# Editing an antibody Fv against a HypC/HybG/HupF family chaperone

The target is a HypC/HybG/HupF family hydrogenase formation chaperone from Planctomycetota.

Target sequence: MCLAIPGRVVRWIERESPFCEAEIQFFEVYRKCNMSCVPEAEEGDYVIVHAGVAISKVDTAIAEQLLIEISSSDVWDELHGSEA

Starting Fv, numbered sequentially along each chain: VH: QVQLVQSGAEVKKPGSSVKVSCKASGGNFRNFTISWVRQAPGQGLEWMGGILIIFGRTNYAQKFQGRVTITADESTSTAYMELSSLRSEDTAVYYCARGLFILIRAFDIWGQGTMVTVSS VL: DIQMTQSPSTLSASVGDRVTITCRASRDIRLDVAWYQQKPGKAPKLLIYLASRLQSGVPSRFSGSGSGTEFTLTISSLQPDDFATYYCQQSSPSPPSTFGGGTKVEIK

Predicted complex (target, then binder):
Amino acid sequence: MCLAIPGRVVRWIERESPFCEAEIQFFEVYRKCNMSCVPEAEEGDYVIVHAGVAISKVDTAIAEQLLIEISSSDVWDELHGSEA
Amino acid sequence: QVQLVQSGAEVKKPGSSVKVSCKASGGNFRNFTISWVRQAPGQGLEWMGGILIIFGRTNYAQKFQGRVTITADESTSTAYMELSSLRSEDTAVYYCARGLFILIRAFDIWGQGTMVTVSS
Amino acid sequence: DIQMTQSPSTLSASVGDRVTITCRASRDIRLDVAWYQQKPGKAPKLLIYLASRLQSGVPSRFSGSGSGTEFTLTISSLQPDDFATYYCQQSSPSPPSTFGGGTKVEIK
Repeated sequence: MCLAIPGRVVRWIERESPFCEAEIQFFEVYRKCNMSCVPEAEEGDYVIVHAGVAISKVDTAIAEQLLIEISSSDVWDELHGSEA
Repeated sequence: QVQLVQSGAEVKKPGSSVKVSCKASGGNFRNFTISWVRQAPGQGLEWMGGILIIFGRTNYAQKFQGRVTITADESTSTAYMELSSLRSEDTAVYYCARGLFILIRAFDIWGQGTMVTVSS
Repeated sequence: DIQMTQSPSTLSASVGDRVTITCRASRDIRLDVAWYQQKPGKAPKLLIYLASRLQSGVPSRFSGSGSGTEFTLTISSLQPDDFATYYCQQSSPSPPSTFGGGTKVEIK
């Protein structure tokens, strides 16, 4: 649905290329995402995710504004509706 | 900058209800999360519930489910907590607190607290 | 609900001591821990969020560490102003938030 979804890095799973992977928090939902484009991200940082790939690091203020803008869309429902 | 100011102390009888207000000044209230935390005399902190205002979504601690109602009024920038069927063990200071970020429910701004005394 | 087990419940220390307080979650909460200081008659004050990030205006002698289920708050050199009760908190936006039982730090 949304092309750019902000999420918070909550746990690195694998930092070594090519299997770079971390657990990312999207609102109340957690997903594993590819991190090869943002090897410098630290746990607690915000990233922008597209199609399961974290494509850039983003500062907290920008991430929060994006989350607010997304809150009026179907993205919230899709993330929480599929959580089971 | 952002401040939370709560309504004054209350003395209540068992079986009644209390409604505590929490007025925000500064910032954009619609973007806040507001939680209610209580503390009985000499005891620890106890989270009661909270509201994510932009979604109108509430979440309550199991212990208070069915007795607590949390609401917000964007036009007055005020959150409310109503606790019904009061008992003497509900005697406590009730705080409202703002979550730091949407994804982080750490509380960076606290109200001054409202003492609610329930006595027979 | 997630239980937060905090220890010790009371701790006596002298000015200058290194103080460590521990909090254990009943299940994996990643980094979602906050630490608070509370003085008598006052609202709690946020010290640490996301397990290790120092809140603005908090002295650098305070630090936090841990992830998953075990977390610590450390005061590197205890000051007279640090006499207070400290609480950990499970701070995820879901499930319902919970606090540890508190640690009262008394200065000898």

Every structure and binding effect described here is computed rather than measured.

## Step 1: VH I102A

VH I102A appears detrimental to predicted binding. In the starting design, which is the first baseline, Ile102 of CDR-H3 rests against target Glu64 and Ile68 and hydrogen bonds to Glu64 through its backbone. The alanine variant yields no reliable pose, but a methyl group is probably too small to cover this helical surface. The isoleucine stays.

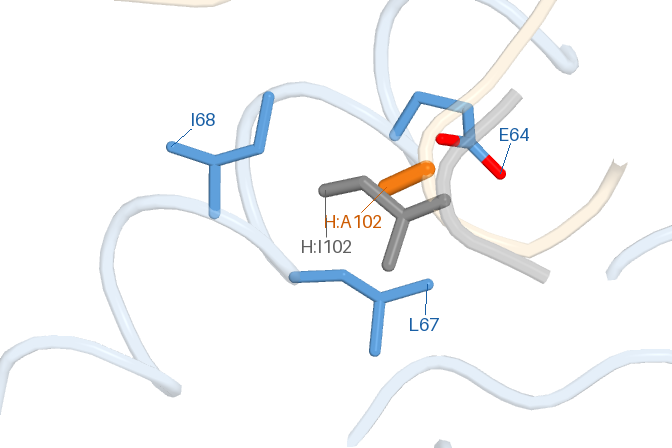
VH I102A, with the old side chain in gray, the new one in orange, and target Glu64, Leu67 and Ile68 in blue. Here and below, any dashes link polar atoms that lie close in one sampled model; the text counts only contacts that most of the models share.

## Step 2: VL S94N

The prediction for VL S94N is a probable impairment. Ser94 of CDR-L3 lies against Glu28 in a target loop. Asparagine is also polar but needs more room, which the site may lack. The variant cannot be placed with confidence, so the cause remains uncertain, and the edit is dropped.

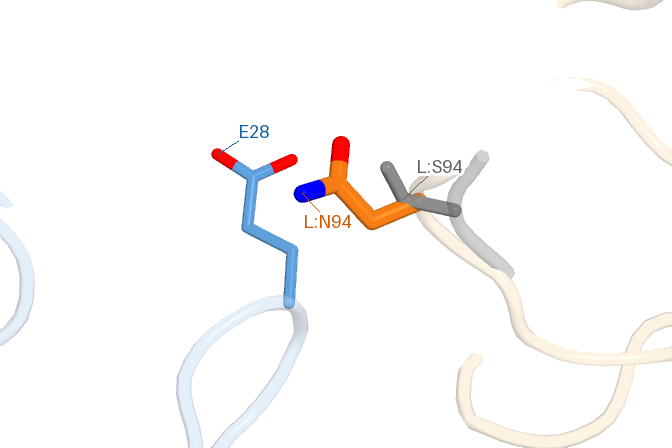
VL S94N beside target Glu28.

## Step 3: VL D28H

Here VL D28H lowers predicted binding. Asp28 of CDR-L1 forms a salt bridge with target Arg11. No dependable structure emerges for the variant, but a mostly neutral histidine would be expected to forfeit that charge pairing. The baseline keeps its aspartate.

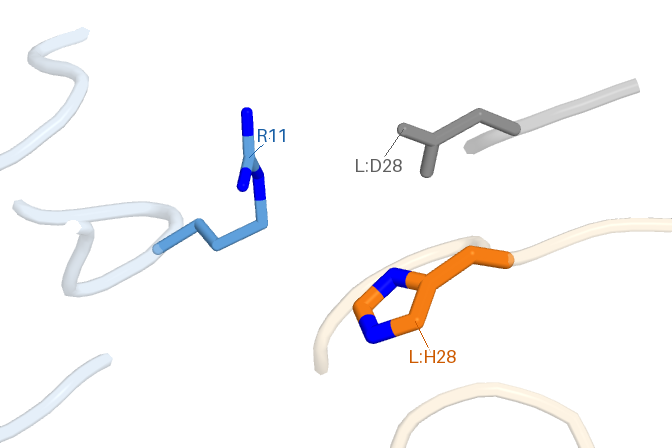
VL D28H beside target Arg11.

## Step 4: VH I102L

In terms of modelled binding, VH I102L leaves the Fv about on par with the baseline. Leucine still meets target Ile68, although the packing and backbone hydrogen bond with target Glu64 are gone. Set beside the alanine result, this suggests that hydrophobic bulk matters more here than the exact branching of the side chain. With no clear gain, isoleucine is retained.

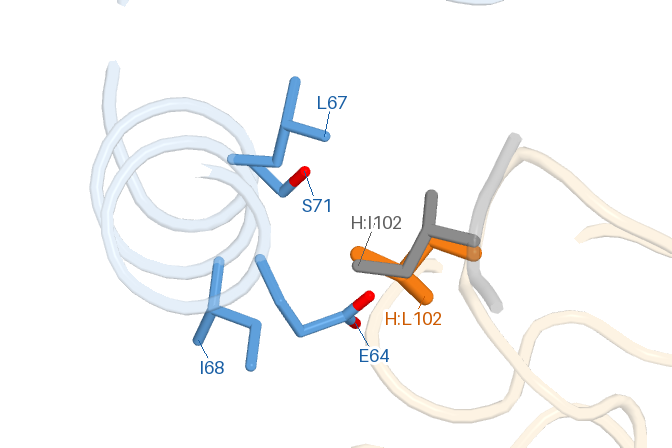
VH I102L with target Glu64, Leu67, Ile68 and Ser71.

## Step 5: VL L50P

According to the model, VL L50P likely diminishes binding. Leu50 of CDR-L2 leans on target Arg8, whose methylene groups offer some nonpolar surface. Proline has less reach and constrains the backbone, and either could be responsible, since the variant has no trustworthy pose to inspect. The edit is set aside.

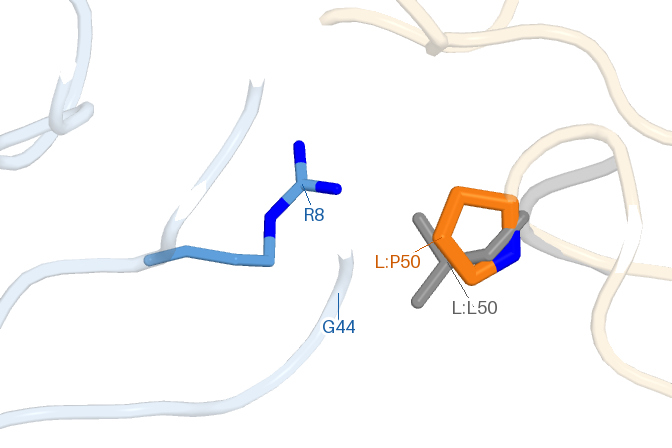
VL L50P near target Arg8 and Gly44.

## Step 6: VL L50W

VL L50W appears harmful to computed binding. It replaces the same leucine, next to target Arg8, with a large, rigid ring system, and the new contacts again cannot be established. Taken together, proline and tryptophan suggest that the site prefers a medium-sized aliphatic side chain on an unstrained backbone. VL Leu50 remains.

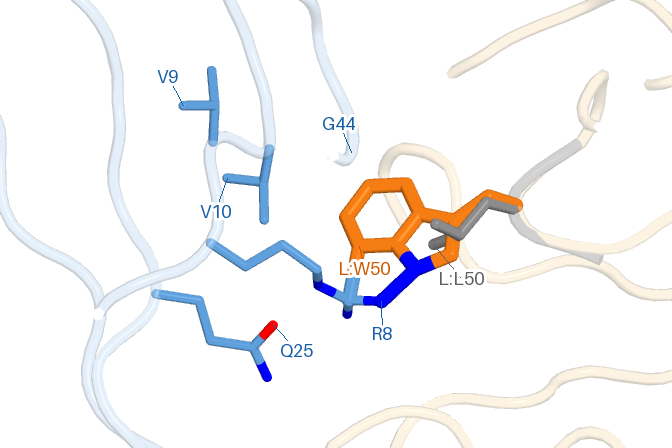
VL L50W among target Arg8, Val9, Val10, Gln25 and Gly44.

## Step 7: VH L103K

For VH L103K, the computed verdict is a probable impairment. Leu103 of CDR-H3 nestles among target Gln25, Phe27, Tyr46 and Leu67. The lysine variant finds no convincing placement. In the baseline geometry its positive charge would land in a partly hydrophobic site near target Arg8, so repulsion is a plausible cause. The baseline is unchanged.

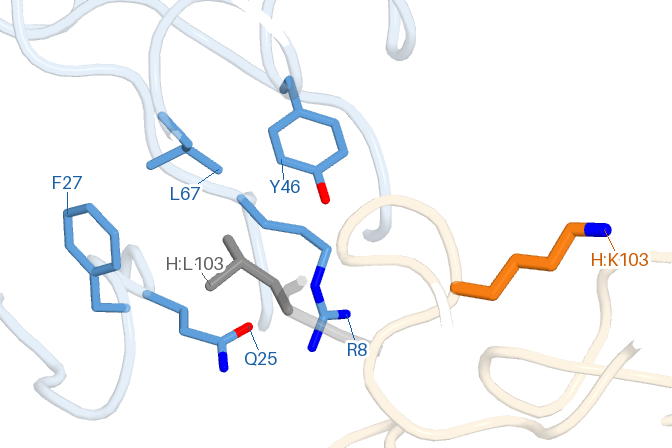
VH L103K laid onto the earlier design's pose, with target Arg8, Gln25, Phe27, Tyr46 and Leu67.

## Step 8: VH F55R

Here VH F55R raises predicted binding. Phe55 of CDR-H2 sits against target Ser71 and Trp76. Arginine preserves the contact with Trp76, hydrogen bonds to the backbone of Ser71 and forms a salt bridge with target Asp77. Its long chain and flat guanidinium group seem to stand in for the ring while adding polar interactions that phenylalanine cannot make.

Elsewhere, VH Ile54 gains contact with target Ser72 and VH Ile102 with target Leu67, while VH Leu103 loses touch with target Tyr46. This variant becomes the baseline.

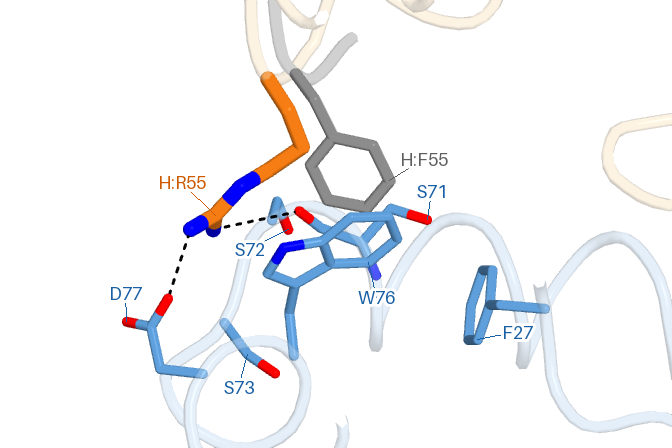
VH F55R with target Phe27, Ser71, Ser72, Ser73, Trp76 and Asp77.

## Step 9: VH F101I

In predicted binding, VH F101I makes the Fv inferior to the baseline. Phe101 of CDR-H3 spans target Thr60 and Glu64, a helical turn apart, whereas isoleucine reaches only Glu64. Neighboring VH Ile102 also loses its backbone hydrogen bond to target Glu64 and its contact with target Leu67. The ring may therefore help to seat this stretch of the loop, and it is kept.

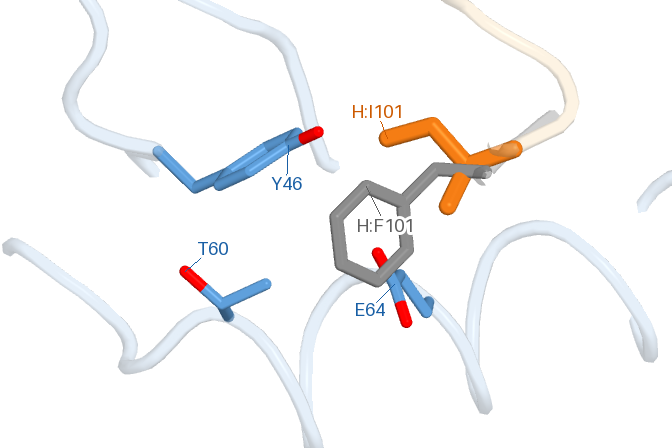
VH F101I with target Tyr46, Thr60 and Glu64.

## Step 10: VH F101W

The model indicates that VH F101W likely weakens binding. Tryptophan touches target Thr60 and Glu64 just as phenylalanine does, so the contacts do not explain the result. Since both a smaller aliphatic and a larger aromatic residue fare worse, the size and shape of phenylalanine may suit the site. VH Phe101 stays.

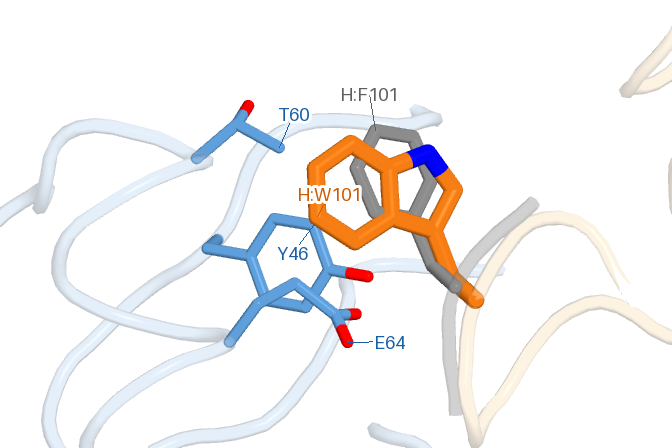
VH F101W with target Tyr46, Thr60 and Glu64.

## Step 11: VL D32Q

VL D32Q appears unfavorable for modelled binding. Asp32 of CDR-L1, which pairs with target Arg8 in the starting design, only grazes target Tyr30 in the current baseline. Glutamine makes a hydrogen bond to target Gln25, yet that does not improve the design. One possible reason is that a negative charge near target Arg8 remains useful even without a direct salt bridge. The aspartate is retained.

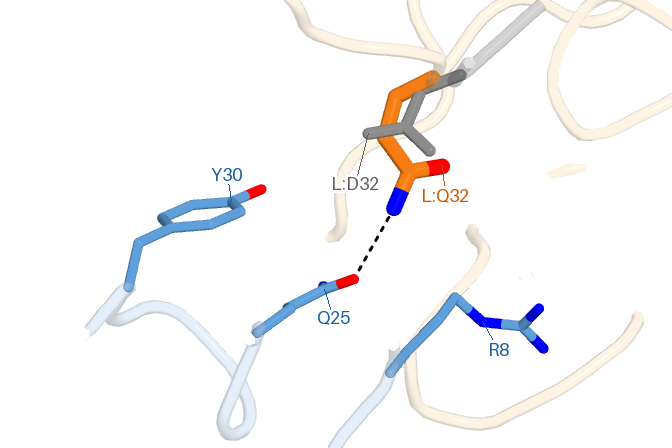
VL D32Q with target Arg8, Gln25 and Tyr30.

## Step 12: VL R30Y

The prediction for VL R30Y is a probable improvement. Arg30 of CDR-L1 contacts target Val10 and Tyr30 and forms a salt bridge with target Glu23, but it also lies close to the like charge of target Arg11. The new tyrosine lies against all of these residues and hydrogen bonds to Glu23.

The gain plausibly comes from removing the repulsion while keeping a polar partner for the glutamate and adding a broad packing surface. The edit joins VH F55R in the baseline.

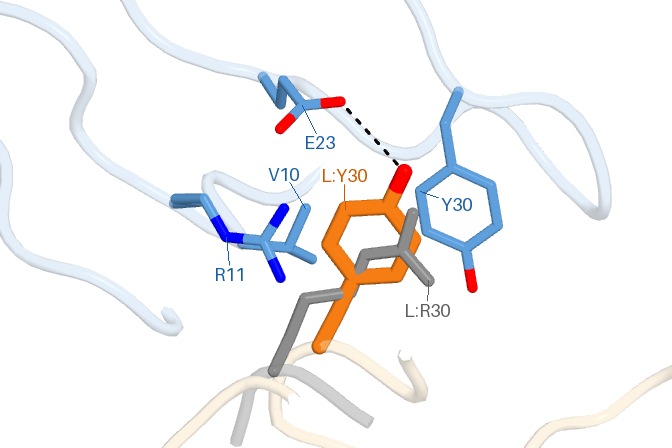
VL R30Y with target Val10, Arg11, Glu23 and Tyr30.

## Step 13: VL L31K

Here VL L31K reduces computed binding. Leu31 of CDR-L1 touches target Val10 and Glu43 in the baseline. Lysine stays against Glu43 without forming a salt bridge and gives up Val10, while VL Arg53 loses its hydrogen bond to the backbone of target Glu43. A nearby opposite charge apparently does not repay these losses, and leucine is kept.

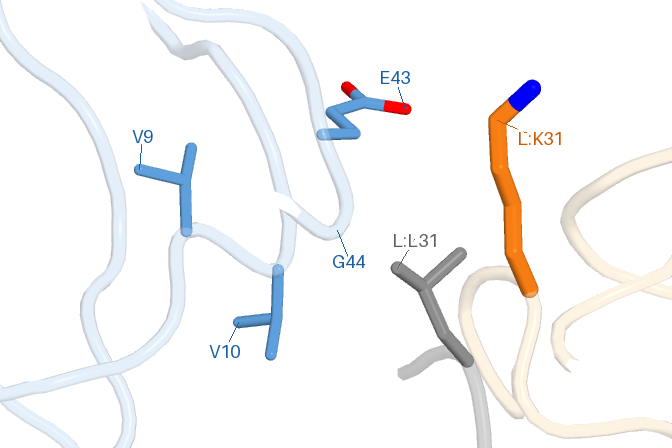
VL L31K with target Val9, Val10, Glu43 and Gly44.

## Step 14: VH L103D

In terms of expected binding, VH L103D makes the Fv superior to the baseline. At this point the CDR-H3 leucine contacts target Phe27 and Leu67. Aspartate trades that packing for a salt bridge with target Arg8 and a hydrogen bond to target Tyr46.

Lysine at this position has the opposite outcome, albeit on an earlier baseline, which suggests that the sign of the charge matters. A site that looks hydrophobic can favor a carboxylate when polar partners are within reach. The edit is carried forward.

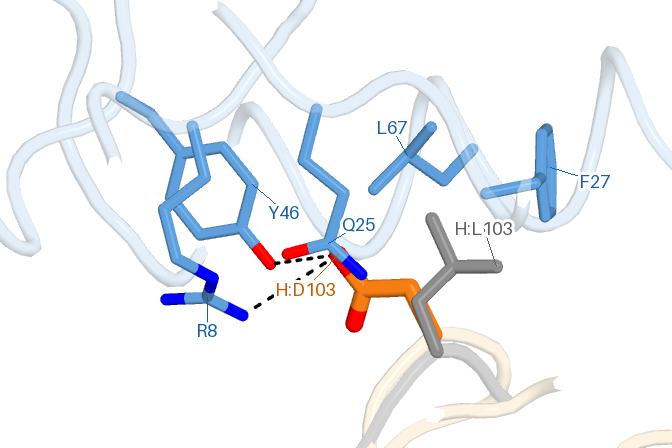
VH L103D with target Arg8, Gln25, Phe27, Tyr46 and Leu67.

## Step 15: VH L100T

From what the model says, VH L100T likely diminishes binding. Leu100 of CDR-H3 has no consistent contact with the target. Threonine brushes target Glu64, and VH Asp103 gains contact with target Leu67, so the contacts do not account for the decline. The leucine may instead support the shape of the loop, and it stays.

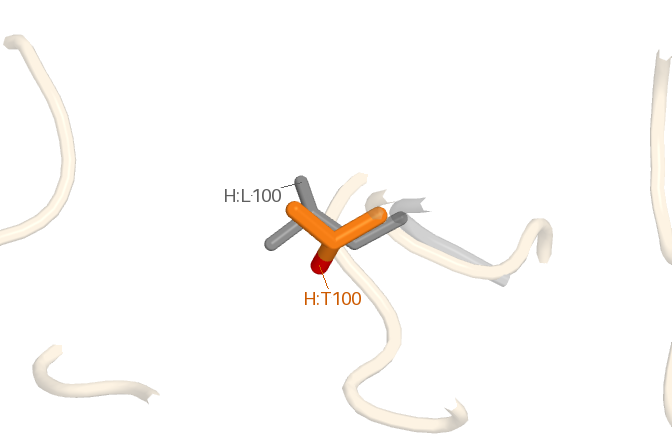
VH L100T, with no target residue close enough to be drawn.

## The final design: VH F55R + VH L103D + VL R30Y

The best design is the baseline reached in step 14. It is predicted to bind far better than the starting Fv, and its interface is modelled with moderate confidence.

Final sequence: VH: QVQLVQSGAEVKKPGSSVKVSCKASGGNFRNFTISWVRQAPGQGLEWMGGILIIRGRTNYAQKFQGRVTITADESTSTAYMELSSLRSEDTAVYYCARGLFIDIRAFDIWGQGTMVTVSS VL: DIQMTQSPSTLSASVGDRVTITCRASRDIYLDVAWYQQKPGKAPKLLIYLASRLQSGVPSRFSGSGSGTEFTLTISSLQPDDFATYYCQQSSPSPPSTFGGGTKVEIK

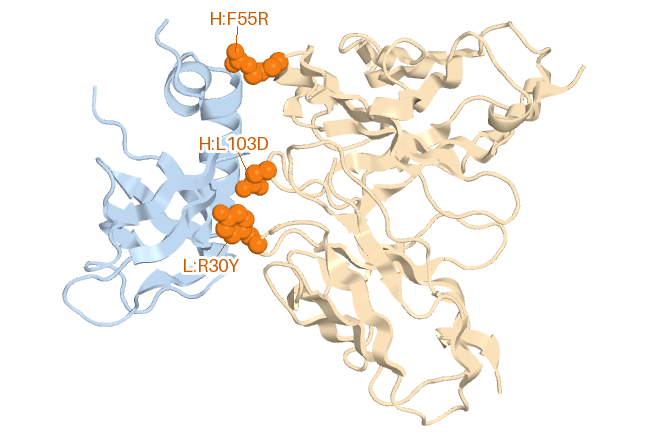
The whole final complex, with the target in pale blue, the binder in pale orange and the side chains that differ from the start as orange spheres.

## What this target wants from a binder

The predictions favor acidic residues facing the target's basic strand: VH Asp103 for target Arg8 and nearby Tyr46, and VL Asp28 for target Arg11. VL Asp32, which finally hydrogen bonds to target Tyr30, is preferred to glutamine. Where target Arg11 and Glu23 lie together, a neutral aromatic hydrogen bond donor, VL Tyr30, does better than arginine.

Positive charge is favored at VH Arg55, which combines packing against target Trp76 with a salt bridge to target Asp77. VH Arg57 and VL Arg53 likewise pair with target Glu28 and Asp45, respectively, although no edit tests them.

Along the target helix bearing Glu64, Leu67 and Ile68, the predictions favor phenylalanine at VH 101 and isoleucine or leucine at VH 102. Leucine is preferred at VL 31, beside target Val10, at VL 50, beside target Arg8, and at VH 100, despite its lack of steady contact. A small serine suits VL 94, next to target Glu28.

The changes to avoid are those that put positive charge near target Arg8 or Arg11, remove their acidic partners, or markedly shrink, enlarge or add charge to the hydrophobic side chains that already fit. An added hydrogen bond or a nearby opposite charge does not by itself ensure better predicted binding, and must be weighed against what the old residue provides.